The target is a DNA-binding transcriptional regulator of the ArsR family, from Erysipelotrichales.

Target sequence: MQMSFPHIHGHQDDEILDHIANIDDFQIVAKRFDLLSDTTRLKIFWILCHREKCVLELSKMMQITSAAISHHLKALKEAGLILARREKKEVYYQVAESKETKFLHDMIEDLLNIACPGETEQ

Starting minibinder sequence: GEGEEELSEEEFLSIMLSAYMKLLDNSDDLSEFTAENFEANFEAFLEALSEVAGDDFEKISEAAAKRAFRKFLKQFAEFMEALR

In silico complex, binder last:
């Protein structure tokens, strides 16, 4: 039998540890909802779900300073939601493809579809 | 209604995500966030939404809140299952 730590499947201690792990994962998700409640950072994340961008491009698109963009990108990168890739003298950012970012992106798209009833109803 | 009182897309998203965060942060049992528990969870969600939205709460139709929360429960349950 191949054993991984922690303990053998089926014990009550294993069930308690599974519950605790789920709670920790959940608090990580809750912190990401809080991170994305800032409208500027939310928009940056959404853009990066669709295409790779550098700071200058985002600064132009968002009409804010490069320093402000970099601050938001740092928060997103530290949360593991985006990745940086260096190419020559430029740094490009894109969404980190994961179960978490797919969930967040799908949630944003669902909310956008609900928020825009006027486009179909007007 | 009044067109000037509509929430922008960004405002709606921000408010809804904050309400999800508040609902989740207040919960003791994540397994209860399922479609089968919609009615009980929706009452708690509306309370969280009202607290986060303040005066903007009246700008969010109950139908939009129901559609959003139903999709949230489905997506969240699938996501939590994928984490296990």
């Amino acid at each position: 039998m191949q054993m991984s730590f922690p303990h053998i499947h089926g014990h009550q201690d294993d069930e308690i540890l599974d519950h605790i792990a789920n709670i920790d994962d959940f608090q990580i998700v809750a912190k990401r909802f809080d991170l994305l409640s800032d409208t500027t950072r939310l928009k940056i994340f959404w853009i990066l779900c669709h295409r790779e961008k550098c700071v200058l491009e985002l600064s132009k698109m968002m009409q804010i300073t490069s320093a402000a963009i970099s601050h938001h990108l740092k928060a997103l990168k530290e949360a593991g939601l985006i990745l940086a890739r260096r190419e020559k003298k430029e740094v490009y950012y894109q969404v980190a493809e994961s179960k978490e970012t797919k969930f967040l992106h799908d949630m944003i798209e669902d909310l956008l579809n609900i928020a825009c009833p006027g486009e179909t109803e007007q | 209604g009044e067109g000037e009182e509509e929430l922008s897309e960004e405002e709606f998203l921000s408010i809804m995500l904050s309400a999800y965060m508040k609902l989740l942060d207040n919960s003791d049992d994540l397994s209860e966030f399922t479609a089968e528990n919609f009615e009980a969870n929706f009452e708690a969600f509306l309370e969280a939404l009202s607290e986060v939205a303040g005066d903007d709460f009246e700008k969010i139709s109950e139908a939009a809140a129901k559609r959003a929360f139903r999709k949230f429960l489905k997506q969240f349950a699938e996501f939590m299952e994928a984490l296990r």

All structures and outcomes were computed rather than measured, with each effect judged by comparing predicted interfaces.

## Design 1

F12L with M21I was computed to be strongly unfavorable against the starting design. Binder Phe12 had rested against target Leu111, Ile114 and Ala115, and binder Met21 against target Phe33 and Asp34. The replacements may have fitted these surfaces poorly, but the variant could not be placed reliably.

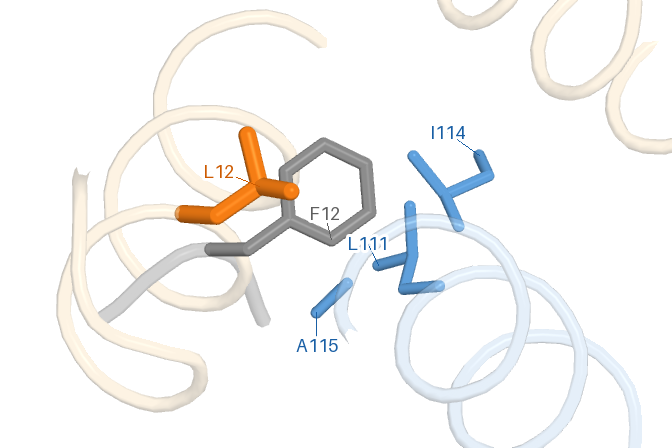
F12L beside target Leu111, Ile114 and Ala115, with the old side chain gray, the new one orange and target residues blue. Only one of the repeated predictions is pictured each time, with dashes for its possible hydrogen bonds; the text counts only contacts that most of the models share.

## Design 2

Predicted binding was sharply reduced by L13E, S18D, L24M and E58S, and the binder's position became uncertain. Binder Leu13 had met target Leu42, Leu111 and Leu112, a nonpolar patch where glutamate would probably be costly to bury. Binder Leu24 had touched target Phe33, while the other two positions had little or no contact.

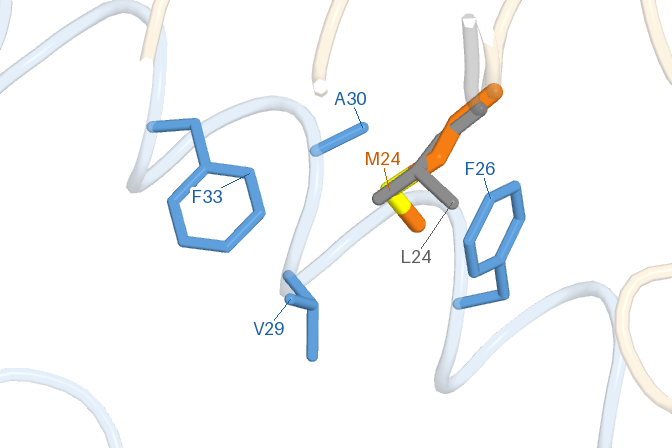
L24M overlaid on the earlier pose, near target Phe26, Val29, Ala30 and Phe33.

## Design 3

F72L and R84Q were expected to make a much weaker binder. The binder's Phe72 ring had lain against target Phe33 and Met107, and its Arg84 had hydrogen-bonded to target Asn22. Shorter side chains could have cost either interaction, though no dependable complex emerged to show which.

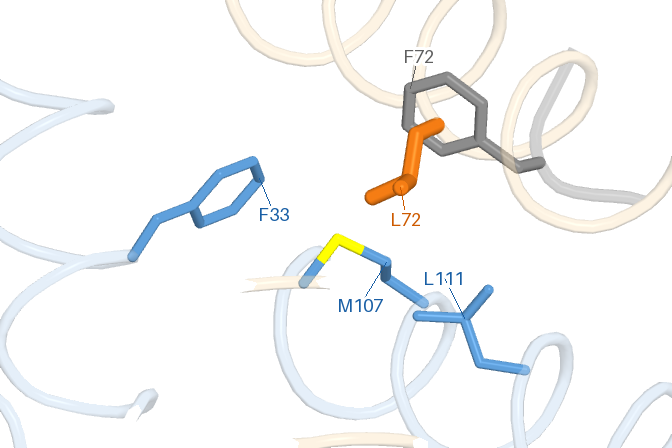
F72L near target Phe33, Met107 and Leu111.

## Design 4

Together, F12L, L24F, L30I and F76K were predicted to diminish binding greatly, leaving the arrangement unresolved. All four altered hydrophobic contacts. Binder Leu30 had touched target Phe26, and binder Phe76 had met both Phe26 and Phe103, aromatic neighbors that plausibly suited a ring better than a charged lysine.

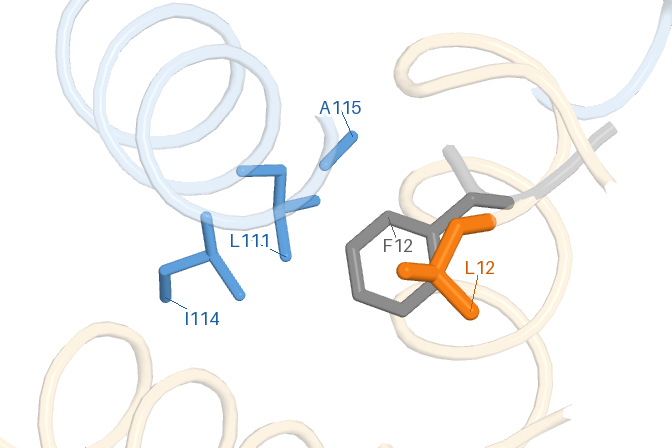
F12L overlaid on the earlier pose, beside target Leu111, Ile114 and Ala115.

## Design 5

The pair F33L and F76H was computed to be highly unfavorable, with no trustworthy placement. Histidine kept a ring at binder position 76 but was perhaps too polar for target Phe26 and Phe103. The binder's own Phe33 had no stable target contact, although it may have supported the fold.

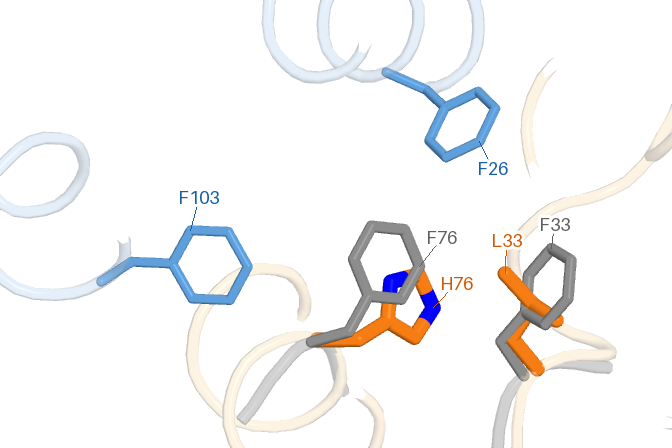
F76H and F33L overlaid on the earlier pose, with target Phe26 and Phe103.

## Design 6

With L13E, M16L, L24F and L30F, predicted binding was again greatly reduced. The binding geometry was uncertain, but glutamate at binder position 13 remained a suspect, given the target leucines around it. The other substitutions kept nonpolar character while reshaping side chains that had met target Leu111, Phe33 and Phe26, respectively.

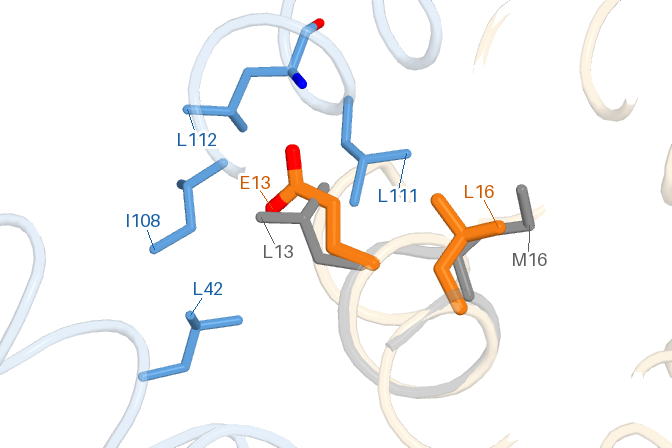
L13E and M16L overlaid on the earlier pose, near target Leu42, Ile108, Leu111 and Leu112.

## Design 7

R67K, F79L, A82V and R84K yielded what was expected to be a weaker binder. Binder Phe79 had spanned target Val29, Lys99, Glu100 and Phe103, whereas the smaller leucine reached only Phe103. Binder Lys67 still touched target Ile114, but Val82 lost the backbone hydrogen bond to target Lys99, and Lys84 the bond to Asn22. These losses probably added up.

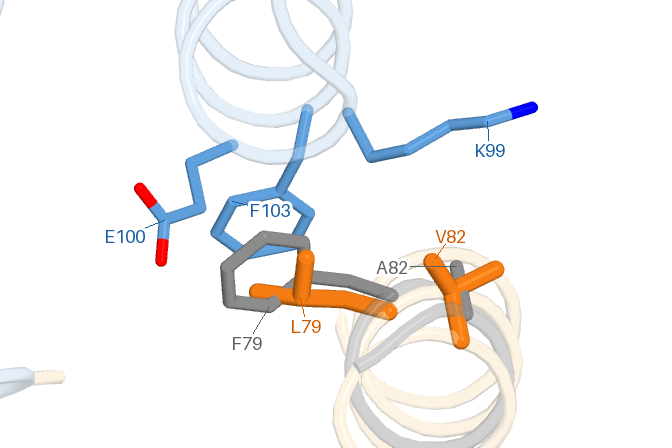
F79L and A82V near target Lys99, Glu100 and Phe103, with the old binder overlaid on the new pose.

## Design 8

The set E9A, L24S, A64F and Q75F was predicted to diminish binding severely, and gave no credible complex. Binder Glu9 had touched target Leu112, Ala115 and Cys116, and binder Gln75 had touched Phe103. Serine at 24 may have left target Phe33 poorly covered, while phenylalanine at 64 may have crowded target Ile114. The starting design remained the best design so far.

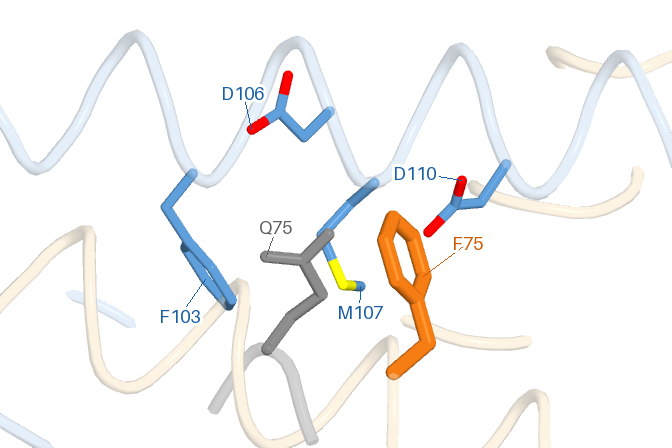
Q75F overlaid on the earlier pose, near target Phe103, Asp106, Met107 and Asp110.

## Design 9

Predicted binding was improved by E4G and Q75R, and both were carried forward. Where binder Gln75 had met only target Phe103, arginine lay along Phe103 and Met107 and formed salt bridges with Asp106 and Asp110. Its long stem and positive tip suited this mixed nonpolar and acidic surface. It was the likelier contributor, since binder position 4 had no lasting contact before or after.

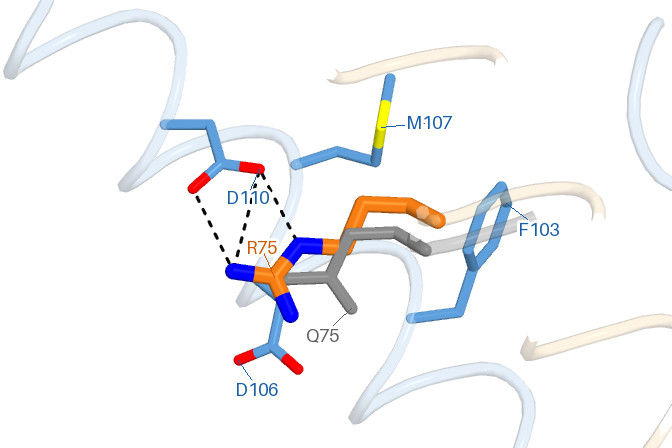
Q75R beside target Phe103, Asp106, Met107 and Asp110.

## Design 10

Relative to the new best design so far, D25I and L83F were computed to be unfavorable. Binder Ile25 gained contact with target Ala30, but Phe83 gave up leucine's faint contact with target Ala21 and Asp25. Binder Phe76 also parted from target Phe26, which may have outweighed the gains.

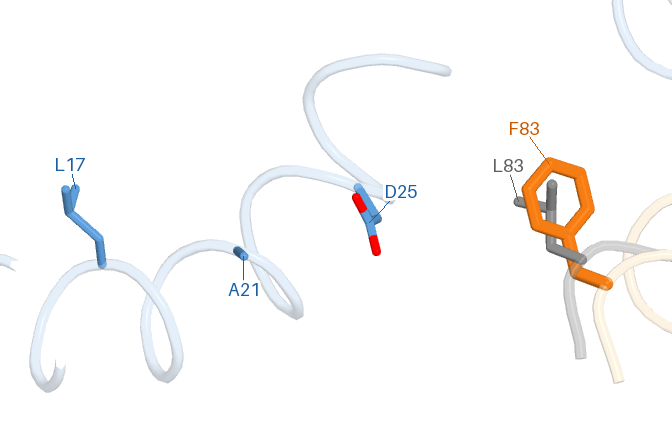
L83F near target Leu17, Ala21 and Asp25.

## Design 11

E10Q, R75W, L83K and R84H were expected to give a far weaker binder. Binder Trp75 reached target Val29 and Phe33 and hydrogen-bonded to the Phe103 backbone, but lacked the salt bridges to Asp106 and Asp110. Binder Gln10 likewise lost the bridge to target Lys43, and His84 made no stable contact. A new bridge from binder Lys83 to target Asp25 apparently could not compensate.

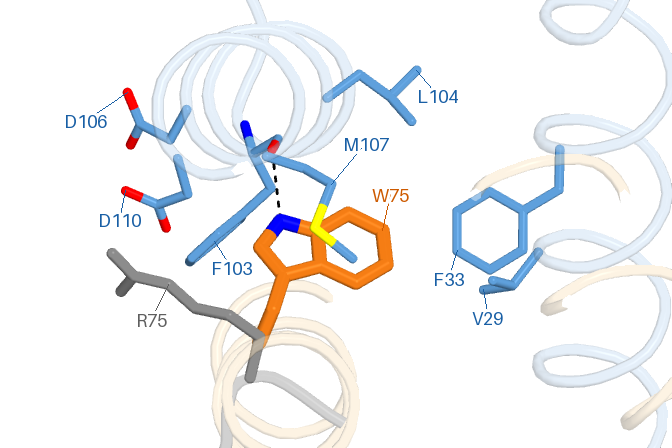
R75W among target Val29, Phe33, Phe103, Asp106, Met107 and Asp110.

## Design 12

Combining E10L, L24Y, R75K and L83P was predicted to diminish binding drastically. Lysine kept the charge at binder position 75 but lacked arginine's broad hydrogen-bonding tip. Binder Leu10 could not pair with target Lys43, and Tyr24 was perhaps too bulky for target Val29, Ala30 and Phe33. With the complex poorly defined, these explanations stayed tentative.

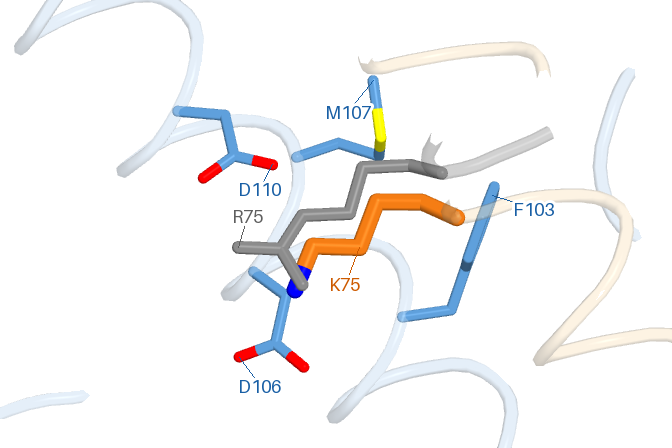
R75K near target Phe103, Asp106, Met107 and Asp110.

## Design 13

M21K plus L30F was computed to be favorable, and became the best design so far. Binder Lys21 kept methionine's contacts with target Ala30 and Asp34, and its charge may have complemented the aspartate, though no salt bridge appeared. Binder Phe30 kept target Phe26 but lost Ile23. The contacts alone did not explain the gain.

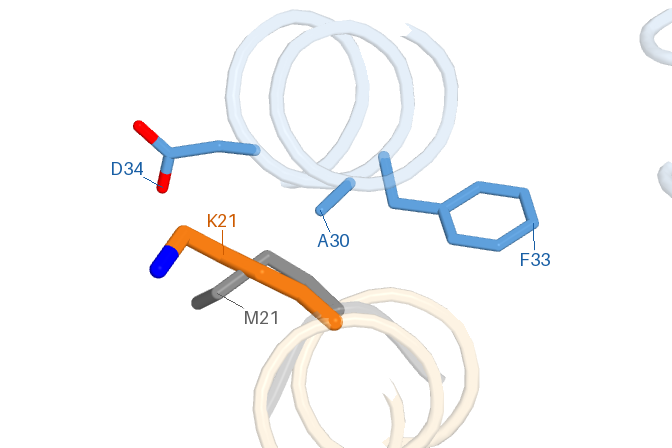
M21K beside target Ala30, Phe33 and Asp34.

## Design 14

After E9V, L17Y, L24V and F76L, predicted binding was greatly reduced. Binder Tyr17 added contacts with target Met107 and Ile108 and a hydrogen bond to the Leu104 backbone. However, binder Val9 only grazed the target, Val24 lost target Val29, and Leu76 lost Phe26 and Val29. Thinner coverage of that hydrophobic patch was a plausible cause.

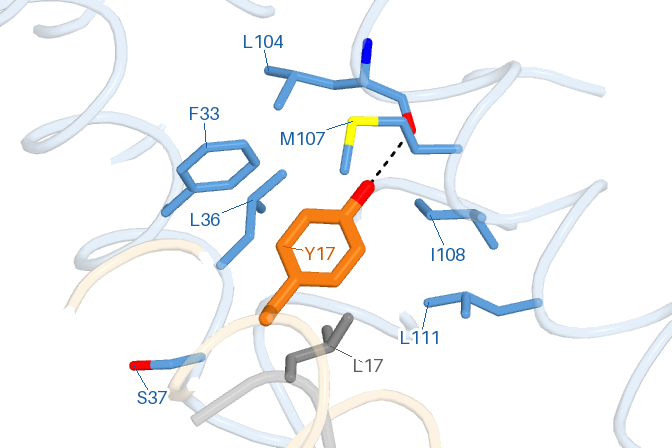
L17Y among target Phe33, Leu36, Leu104, Met107, Ile108 and Leu111.

## Design 15

L24D and F30V left predicted binding essentially unchanged and were not kept. The binder shifted, with Asp24 meeting target Phe26, Gln27 and Ala30 instead of leucine's Val29, Ala30 and Phe33. Binder Val30 lost target Phe26, but binder Leu23 and Phe72 picked it up, possibly offsetting the loss.

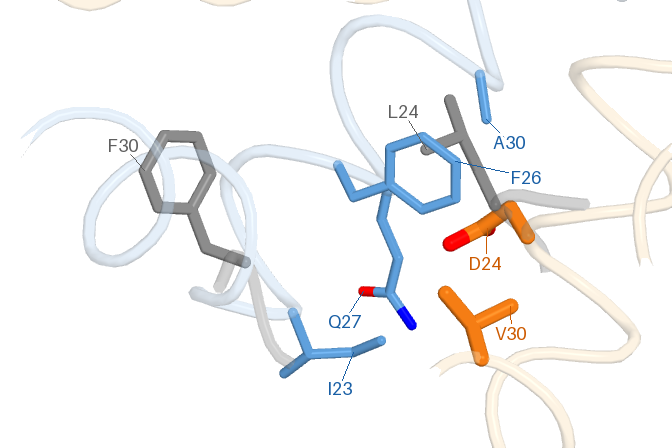
L24D and F30V near target Ile23, Phe26, Gln27 and Ala30, with the old binder overlaid on the new pose.

## Design 16

E9P, L13A, S14A and Y20L were predicted to boost binding, and all were retained. Of their earlier target partners, binder Pro9 kept only Ala115, Ala13 only Leu111, and Leu20 only Phe33. Binder Ala14 lost serine's hydrogen bond to the target Ser37 backbone but touched Ser37 and Thr39. Binder Glu11 gained target Thr39, and Phe30 gained Ile23. Smaller side chains may have let the first helix settle better, though no substitution could be credited alone.

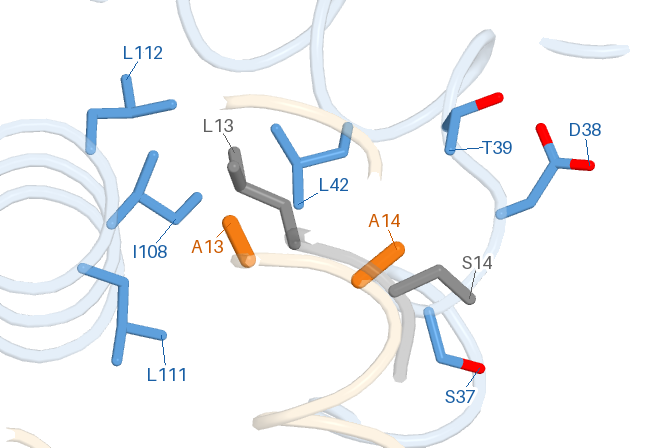
L13A and S14A near target Ser37, Thr39, Leu42, Leu111 and Leu112.

## What the predictions favor

Design 16 was the best overall, expected to be a much stronger binder than the start. It carried E4G, E9P, L13A, S14A, Y20L, M21K, L30F and Q75R.

Final sequence: GEGGEELSPEEFAAIMLSALKKLLDNSDDFSEFTAENFEANFEAFLEALSEVAGDDFEKISEAAAKRAFRKFLKRFAEFMEALR

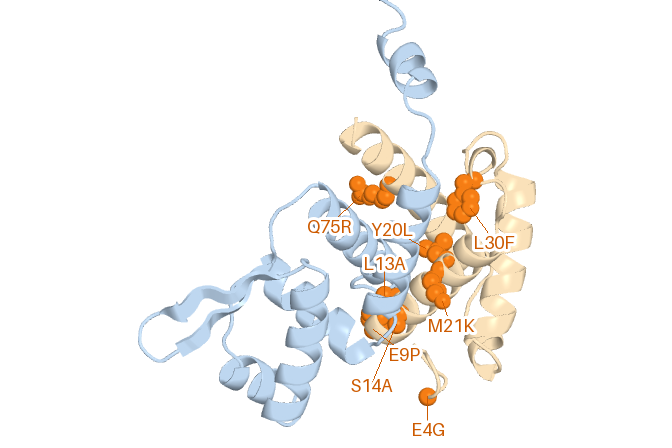
The final complex, with the target pale blue, the binder pale orange and side chains that differ from the start as orange spheres.

The predictions favored a largely hydrophobic interface with charged edges, although substitutions were always tested in groups. On the binder's first helix, Phe12, Met16, Leu17 and Leu20 covered target Phe33, Leu36, Leu111, Ile114 and Ala115, with room for alanines at 13 and 14. On its fourth helix, phenylalanines at 72, 76 and 79 covered target Phe26, Val29, Phe33, Phe103 and Met107, helped by binder Leu24 and Phe30. Arginine suited binder position 75, bridging target Asp106 and Asp110, and lysine was accommodated at 21, beside target Asp34.

The results argued against glutamate at binder position 13, smaller or more polar replacements for the phenylalanines at 12, 72, 76 and 79, and giving up Arg75 or Glu10, which sat next to target Lys43. Extra bulk and new contacts did not by themselves ensure better predicted binding.